Q: The target is 3-oxoacyl-(acyl-carrier-protein) reductase from Roseobacter sp. MED193, with this sequence: MMLSKAAIPEMRKVGGGRIINIGSTGSLGAEPGFGAYTAMKHGLVGLSKTLAAEFGADGILCNTVCPGYIATDMHNAANARLAEENHVSLEEIKAQRYANVALREAGLPVDVANAVAYLAGPQSNYVTGINLPVTGGVPAGI

The starting minibinder is: LSDLSELDDEDTISVIINFPGAKKPKPYSASGVGVAFELEPDEDSGDLIATFKIRYKEEAKENFIKLVARATEDYLN

Structure prediction before any mutation:
């Protein structure tokens, strides 16, 4: 793991730290047609859990945050482009794209940042080796 | 100004956020009350690494969240 060459020795010197990997929904579940991507992203989760197990005694917590749909400028532009290309309203495009999102809406970058802040802060000192979906409920049931 | 060593280690938490497979983001650093951070590509993996030192109190937490939200938006954009 490339992070262990520089970051872990420094964290050991100061008595601990937090490592947070940004994964994706492919890190937690599977969809038809994405087998290689899914295998690679699950591998990242396995490596993250290995780091948590190996370095927990050093006070190093390691977790993964897995964003779903997040409303960035590019994501929003893609919705607008799809509405124009298909001659439908933006609301219709959103209804189609977010049909499997329990909350029926894209999250925001700050929603991911809030999850990261929880894992980075002192209120999660017993939380390590997990994958935390920030997806509005996709995939449900993982 | 944006020097990670300026924070008191006894009251700070070291945080690394890894953004795997990031496209060529520019390195930069920033700071706010109680938080300092650097964003750099890792030469071996090509991942984007955000390194933080945070004195985890109310204002520093808000500053941390803002910086992480910006880095997340840039990464996912």
């Amino acid at each position: 793991m490339m992070l262990s060459k520089a970051a872990i020795p420094e964290m050991r010197k100061v008595g601990g730290g937090r490592i947070i990997n940004i994964g994706s929904t492919g890190s937690l579940g599977a969809e038809p047609g994405f087998g290689a991507y899914t295998a690679m992203k699950h591998g990242l989760v396995g490596l993250s859990k290995t780091l948590a197990a190996e370095f927990g005694a050093d006070g190093i917590l390691c977790n993964t945050v897995c964003p779903g749909y997040i409303a960035t400028d590019m994501h929003n532009a893609a919705n607008a482009r799809l509405a124009e290309e298909n001659h439908v309203s933006l609301e219709e495009i959103k209804a189609q794209r977010y049909a499997n999102v329990a909350l029926r809406e894209a999250g925001l970058p700050v929603d991911v940042a809030n999850a990261v802040a929880y894992l980075a802060g002192p209120q999660s000192n017993y939380v390590t080796g997990i994958n935390l979906p920030v997806t509005g409920g996709v995939p449900a049931g993982i | 100004l944006s020097d990670l060593s300026e924070l008191d280690d006894e009251d700070t938490i070291s945080v690394i956020i890894n953004f795997p497979g990031a496209k060529k983001p520019k390195p930069y650093s920033a700071s706010g009350v109680g938080v300092a951070f650097e964003l750099e590509p890792d030469e071996d993996s090509g991942d984007l690494i955000a390194t933080f030192k945070i004195r985890y109190k109310e204002e520093a937490k808000e500053n941390f969240i803002k910086l992480v939200a910006r880095a997340t938006e840039d990464y996912l954009n």

A: All structures and binding changes here are computed predictions, not lab measurements.

Q: Would F64Q/E73V/N77Q likely compromise the binder's hold on the target?

A: Yes, likely severely. In the starting design, F64 rests on the target's V116, A117 and A120, E73 lies against its T72 and P109, and N77 hydrogen-bonds to its T72 and the backbone of D73 and M74. The candidate has no reliable bound arrangement, so the loss cannot be traced to one swap. The start remains the parent, the best design so far.

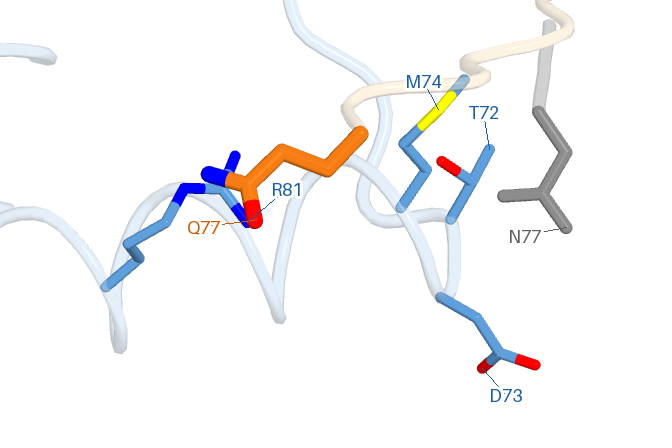
N77Q laid onto the parent's pose near target T72, D73, M74 and R81, with the old side chain gray, the new one orange and target residues blue. Throughout, dashed lines are the polar contacts of just the one model drawn; some don't hold up in repeat predictions, and the text doesn't count them.

Q: Is V15M/N18D/D42E an upgrade?

A: No, a large predicted downgrade. M15 keeps valine's contacts with target R18 and A120, and E42 reaches target L3, where aspartate only grazed M2. D18 keeps its backbone bonds to target I20 and I22 but loses asparagine's contact with target L3 and its hydrogen bond to N21. A charge in place of that neutral amide is a plausible cause, though it is not isolated.

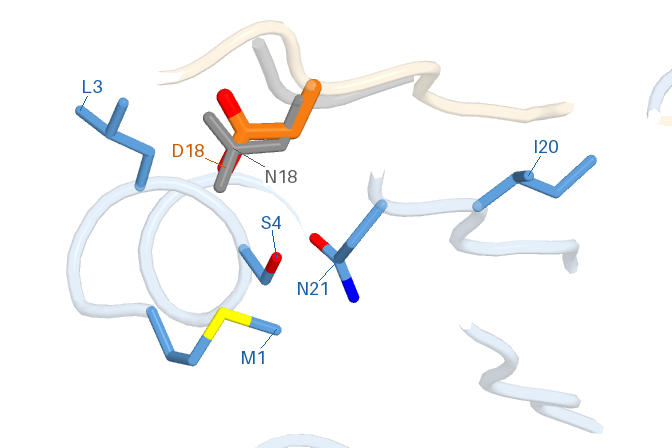
N18D beside target L3, S4, I20 and N21.

Q: Compared with the parent, does I16P/V68S/E73D bind better?

A: No, predicted binding declines sharply, and the binder finds no dependable placement. The parent's I16 sits against target L3, A7 and M11 while its backbone pairs with target R18 and I20. Proline lacks the backbone NH used in strand pairing. Serine also puts a polar group where V68 met target A113 and V116, and aspartate shortens the acid that lay against target T72 and P109. Any of these could contribute.

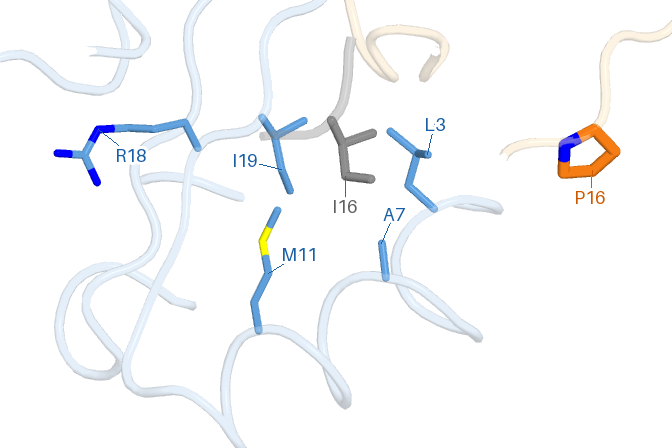
I16P laid onto the parent's pose among target L3, A7, M11, R18 and I19.

Q: Does L76F weaken the interaction?

A: No, the predicted interaction is essentially unaffected. Leucine in this binder loop touches target I70, and the larger ring adds target I22 and P67. Meanwhile binder T72 gains target P109, and binder E73 loses target T72. There seems to be room for a ring but no reward for it, so the parent stays.

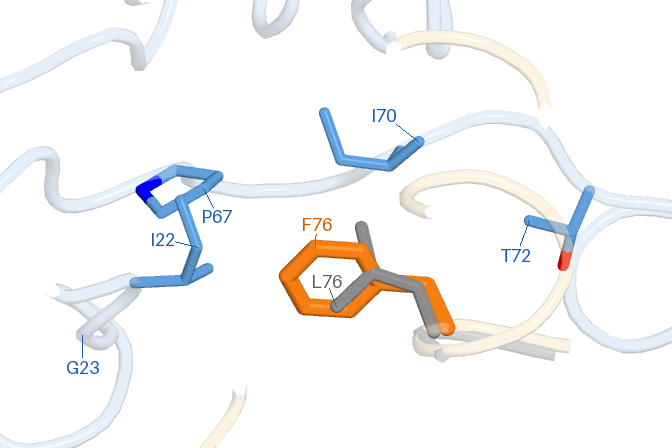
L76F near target I22, P67, I70 and T72.

Q: Would P20K likely compromise the hold?

A: Unlikely; the hold probably stays the same. Proline, on the binder's first strand, only brushes target I22 and L44. Lysine, which has a backbone NH, forms a backbone bond with target I22 and rests on I22 and G23. Binder Y75 also gains bonds to the backbone of target I22 and S24. The contacts don't explain why this brings no gain, and the swap is not kept.

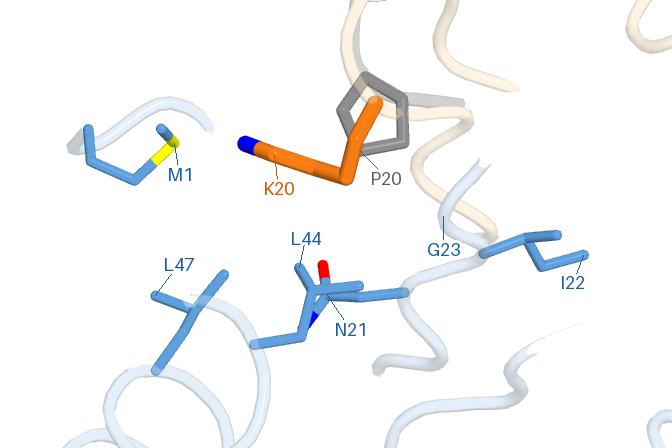
P20K near target N21, I22, G23 and L44.

Q: Is N18Q/A69R/E73L an upgrade?

A: No, a large predicted downgrade. Q18 keeps the backbone pairing but loses asparagine's side-chain contacts with target L3 and N21. A69 sat against target P109 and V110, whereas the much longer arginine meets A113 and hydrogen-bonds to N114. L73 removes an acid near target D73, keeps target P109 and trades target T72 for A113. The binder shifts, and its V15 and Y56 lose contacts around target A117 to G121. Bulk at 69 may drive that shift, but no swap is tested alone.

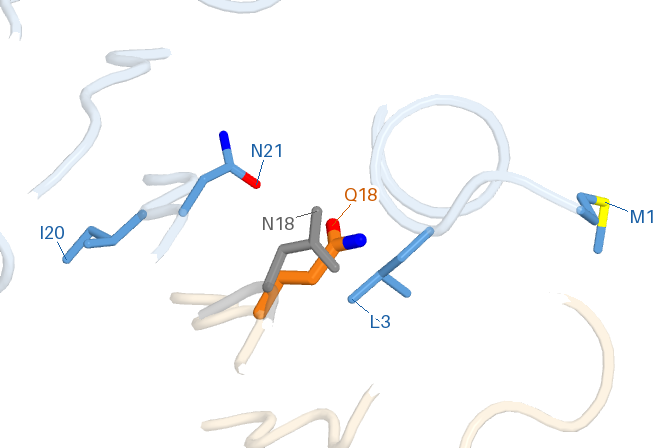
N18Q beside target L3, I20 and N21.

Q: Compared with the parent, does S14N/F64V/T72A bind better?

A: Yes, predicted binding improves, and this candidate becomes the parent. N14 keeps the backbone bond to target R18 but loses serine's contact with M11. V64 gives up phenylalanine's contacts with target V116, A117 and A120, so that ring is dispensable here. A72 touches target P109 as well as V112, which threonine already reached, and binder I13 and E58 gain target P122. Smaller side chains may let the binder's second helix settle better, though the credit belongs to the three swaps together.

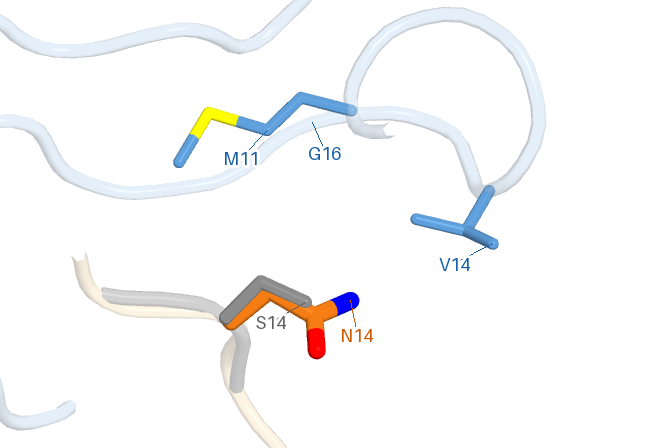
S14N near target M11, V14 and G16.

Q: Does I13L weaken the interaction?

A: Yes, it is predicted to weaken it. Isoleucine on the binder's first strand lies against target R18, G121 and P122, while leucine only skims R18 and A120. The two are the same size, so shape probably matters: isoleucine branches next to the backbone, which also suits a strand.

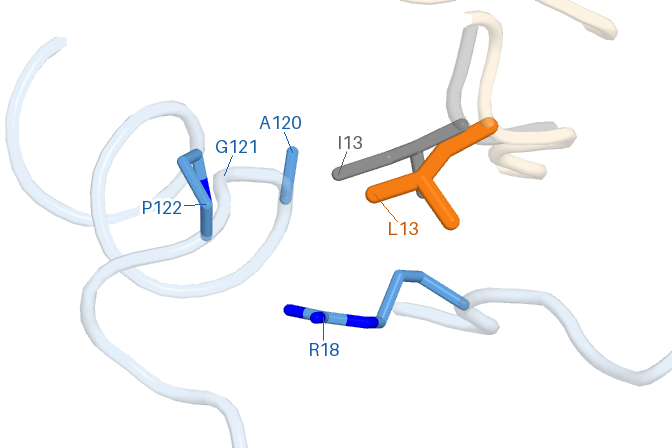
I13L near target R18, A120, G121 and P122.

Q: Would P25I likely compromise the hold?

A: Yes, likely so. Neither residue in this binder loop touches the target consistently. Binder L76 gains target I70, but binder I13 loses target R18, G121 and P122. The effect looks indirect, perhaps because proline's rigidity helps set the loop's shape.

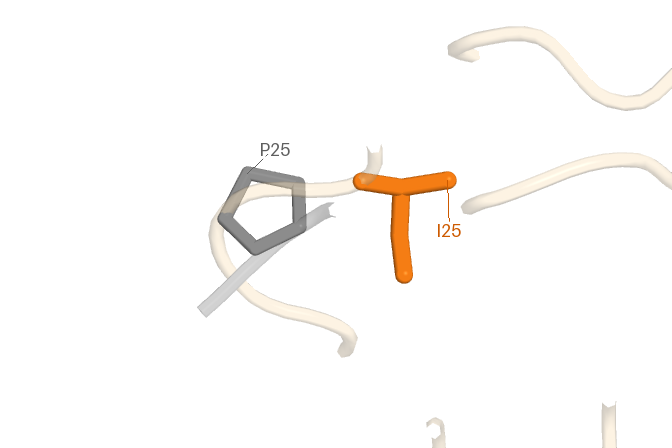
P25I, with no target residue close enough to be drawn.

Q: Is I17K an upgrade?

A: No, a large predicted downgrade, with no trustworthy bound structure. The parent's I17 reaches from the first strand to target I22 and V116. Lysine would put a charge against those hydrocarbon side chains, which probably explains the loss.

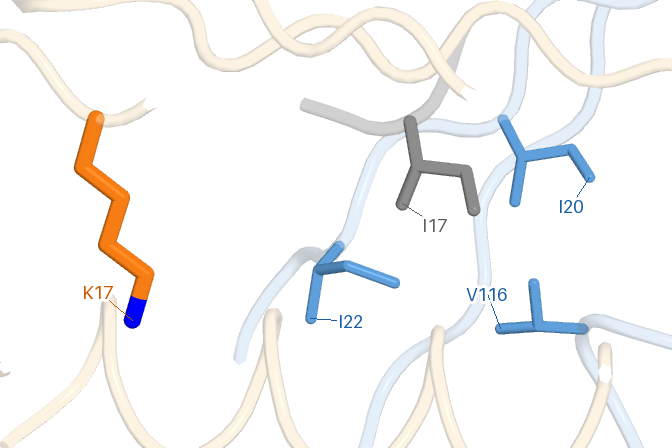
I17K laid onto the parent's pose beside target I20, I22 and V116.

Q: Compared with the parent, does N14Q bind better?

A: No, predicted binding declines sharply. Glutamine is just one carbon longer and keeps the backbone bond to target R18. Binder Y56 gains target P122, while the neighboring residue on the strand, I13, loses target R18, G121 and P122. The longer side chain may unsettle this end of the strand, but the contacts hardly account for so large a drop.

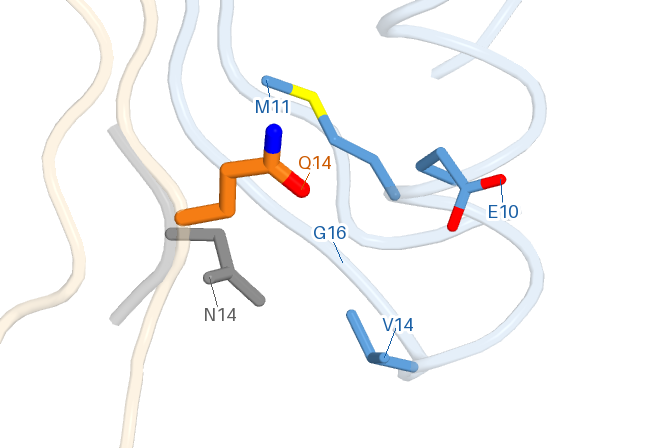
N14Q near target E10, M11, V14 and G16.

Q: Does A72D weaken the interaction?

A: Yes, it is predicted to weaken it greatly, leaving the binder's placement uncertain. Alanine on the second helix fits against target P109 and V112. The start accommodated neutral threonine here, so the likely problem is an acid pressed onto a nonpolar patch.

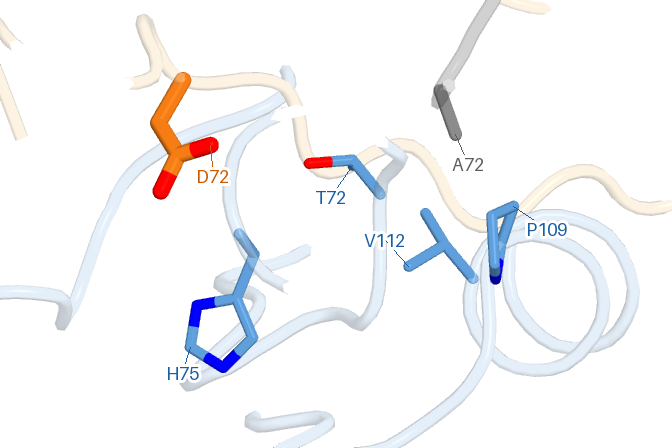
A72D laid onto the parent's pose near target T72, H75, P109 and V112.

Q: Would P20I likely compromise the hold?

A: Unlikely; the hold would probably tighten, and this candidate becomes the parent. Proline barely reaches target I22, while isoleucine forms a backbone bond with it, extending the strand pairing. Binder V15 gains target I20, K23 gains target G26, and T51 gains target L3. Binder I13 loses target R18, G121 and P122, so those contacts are not essential. Lysine made the same backbone bond without benefit, though in an earlier parent, so isoleucine's nonpolar, strand-favoring side chain may matter too.

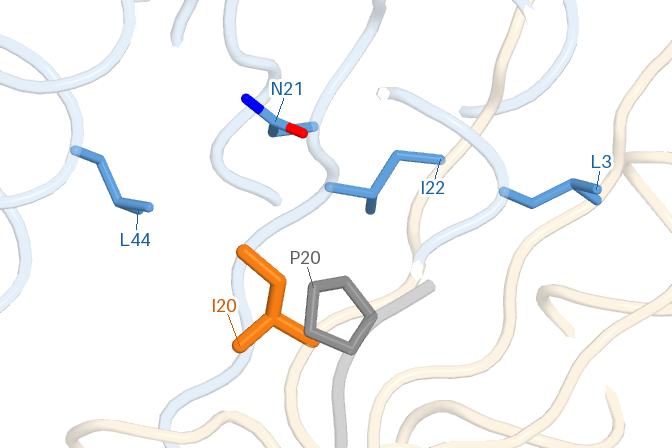
P20I near target L3, N21, I22 and L44.

Q: Is D47T/Y56K/E58W an upgrade?

A: No, a large predicted downgrade. On the binder's third strand, D47 grazed target S27 and Y56 grazed target A117, A120 and G121; neither replacement keeps a lasting contact. In the following loop, W58 covers target A117, A120, G121 and P122, where glutamate only brushed P122. Binder I20 gains target L44, but V15 loses target I20 and T51 loses target L3. The big ring might disturb the fit, or losing tyrosine might unsettle the fold; this candidate cannot separate them.

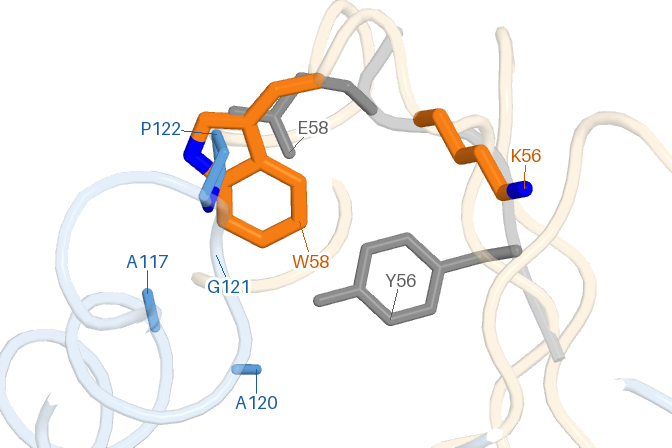
E58W and Y56K near target A117, A120, G121 and P122.

Q: Compared with the parent, does I16Y bind better?

A: No, predicted binding declines. Tyrosine keeps the backbone bonds to target R18 and I20 and the contacts with A7 and M11. It adds a hydrogen bond to target E10 but loses I19, and binder I13 regains target R18, G121 and P122. The new polar bond apparently does not make up for isoleucine's fit between the target's helix and strand.

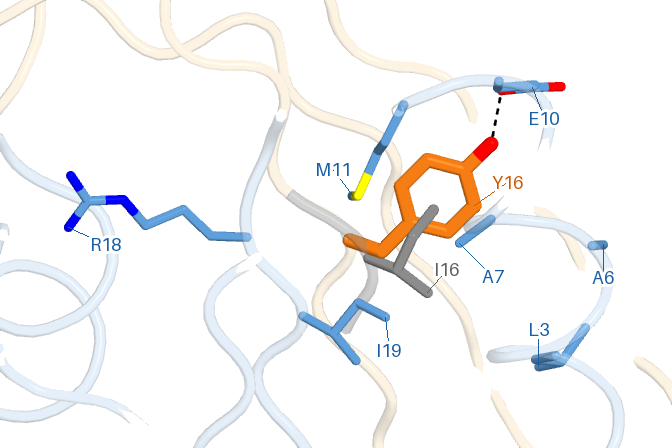
I16Y among target A7, E10, M11, R18 and I19.

Q: Does I16L/D47E/I65V weaken the interaction?

A: Yes, it is predicted to weaken it. L16 keeps the backbone pairing and target A7 and I19 but loses M11. E47 loses aspartate's faint touch on target S27. I65 rested on target A117, whereas the shorter valine only skims that helix. Binder I20 gains target L44 and L76 gains target V112, while K23 loses target G26. Looser packing at 16 and 65 is a reasonable guess, with neither isolated.

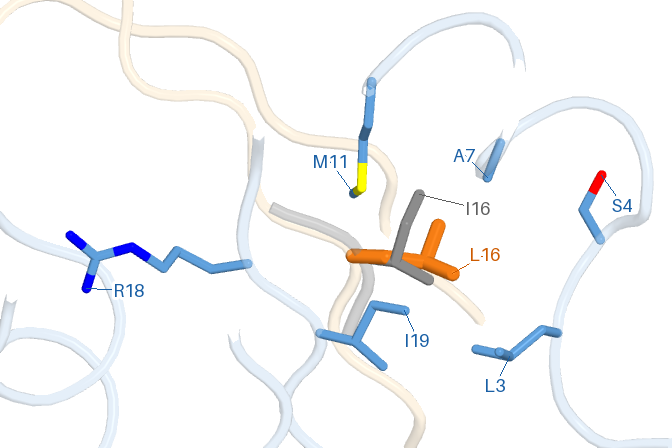
I16L among target L3, A7, M11, R18 and I19.

Q: Which design is best overall?

A: The one carrying S14N/P20I/F64V/T72A. It is predicted to bind far better than the start, with a confidently modelled interface. Its sequence is: LSDLSELDDEDTINVIINFIGAKKPKPYSASGVGVAFELEPDEDSGDLIATFKIRYKEEAKENVIKLVARAAEDYLN

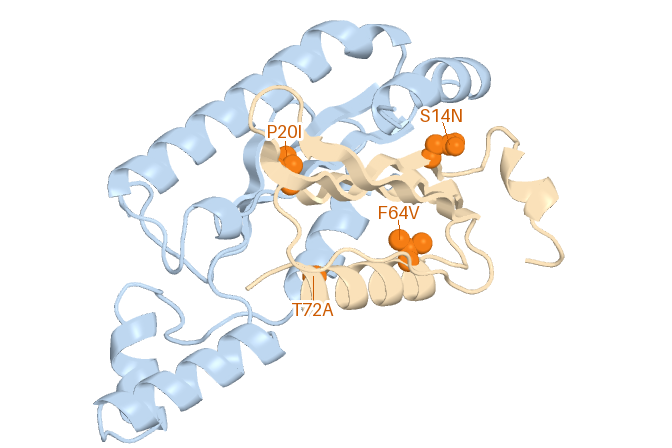
The final complex, with the target pale blue, the binder pale orange and side chains that differ from the start as orange spheres.

Q: What does this target want from a binder?

A: The predictions favor a strand whose backbone pairs with target R18, I20 and I22, through binder positions 14, 16, 18 and 20. Along it they favor nonpolar side chains: V15 against target R18, I20 and A120, I16 against A7, M11 and I19, and I17 and F19 against I22, with I17 also reaching V116. Isoleucine does better than proline at 20 and leucine at 13. Asparagine beats glutamine at 14, and N18 hydrogen-bonds to target S4 and N21, though it was never changed alone.

They also favor compact nonpolar residues on the binder's second helix, with I65, V68, A69 and A72 lying along the target helix from P109 to A117. Beyond these, binder E73, L76 and N77 meet the target around P67 to M74.

The predictions argue against charges at 17 and 72, tyrosine at 16 and isoleucine in place of the loop proline at 25. Proline at 16 and bulk at 58 or 69 are suspect, but appear only alongside other swaps. Extra contacts alone do not reliably improve predicted binding; preserving the strand pairing and the close nonpolar fit seems to matter more.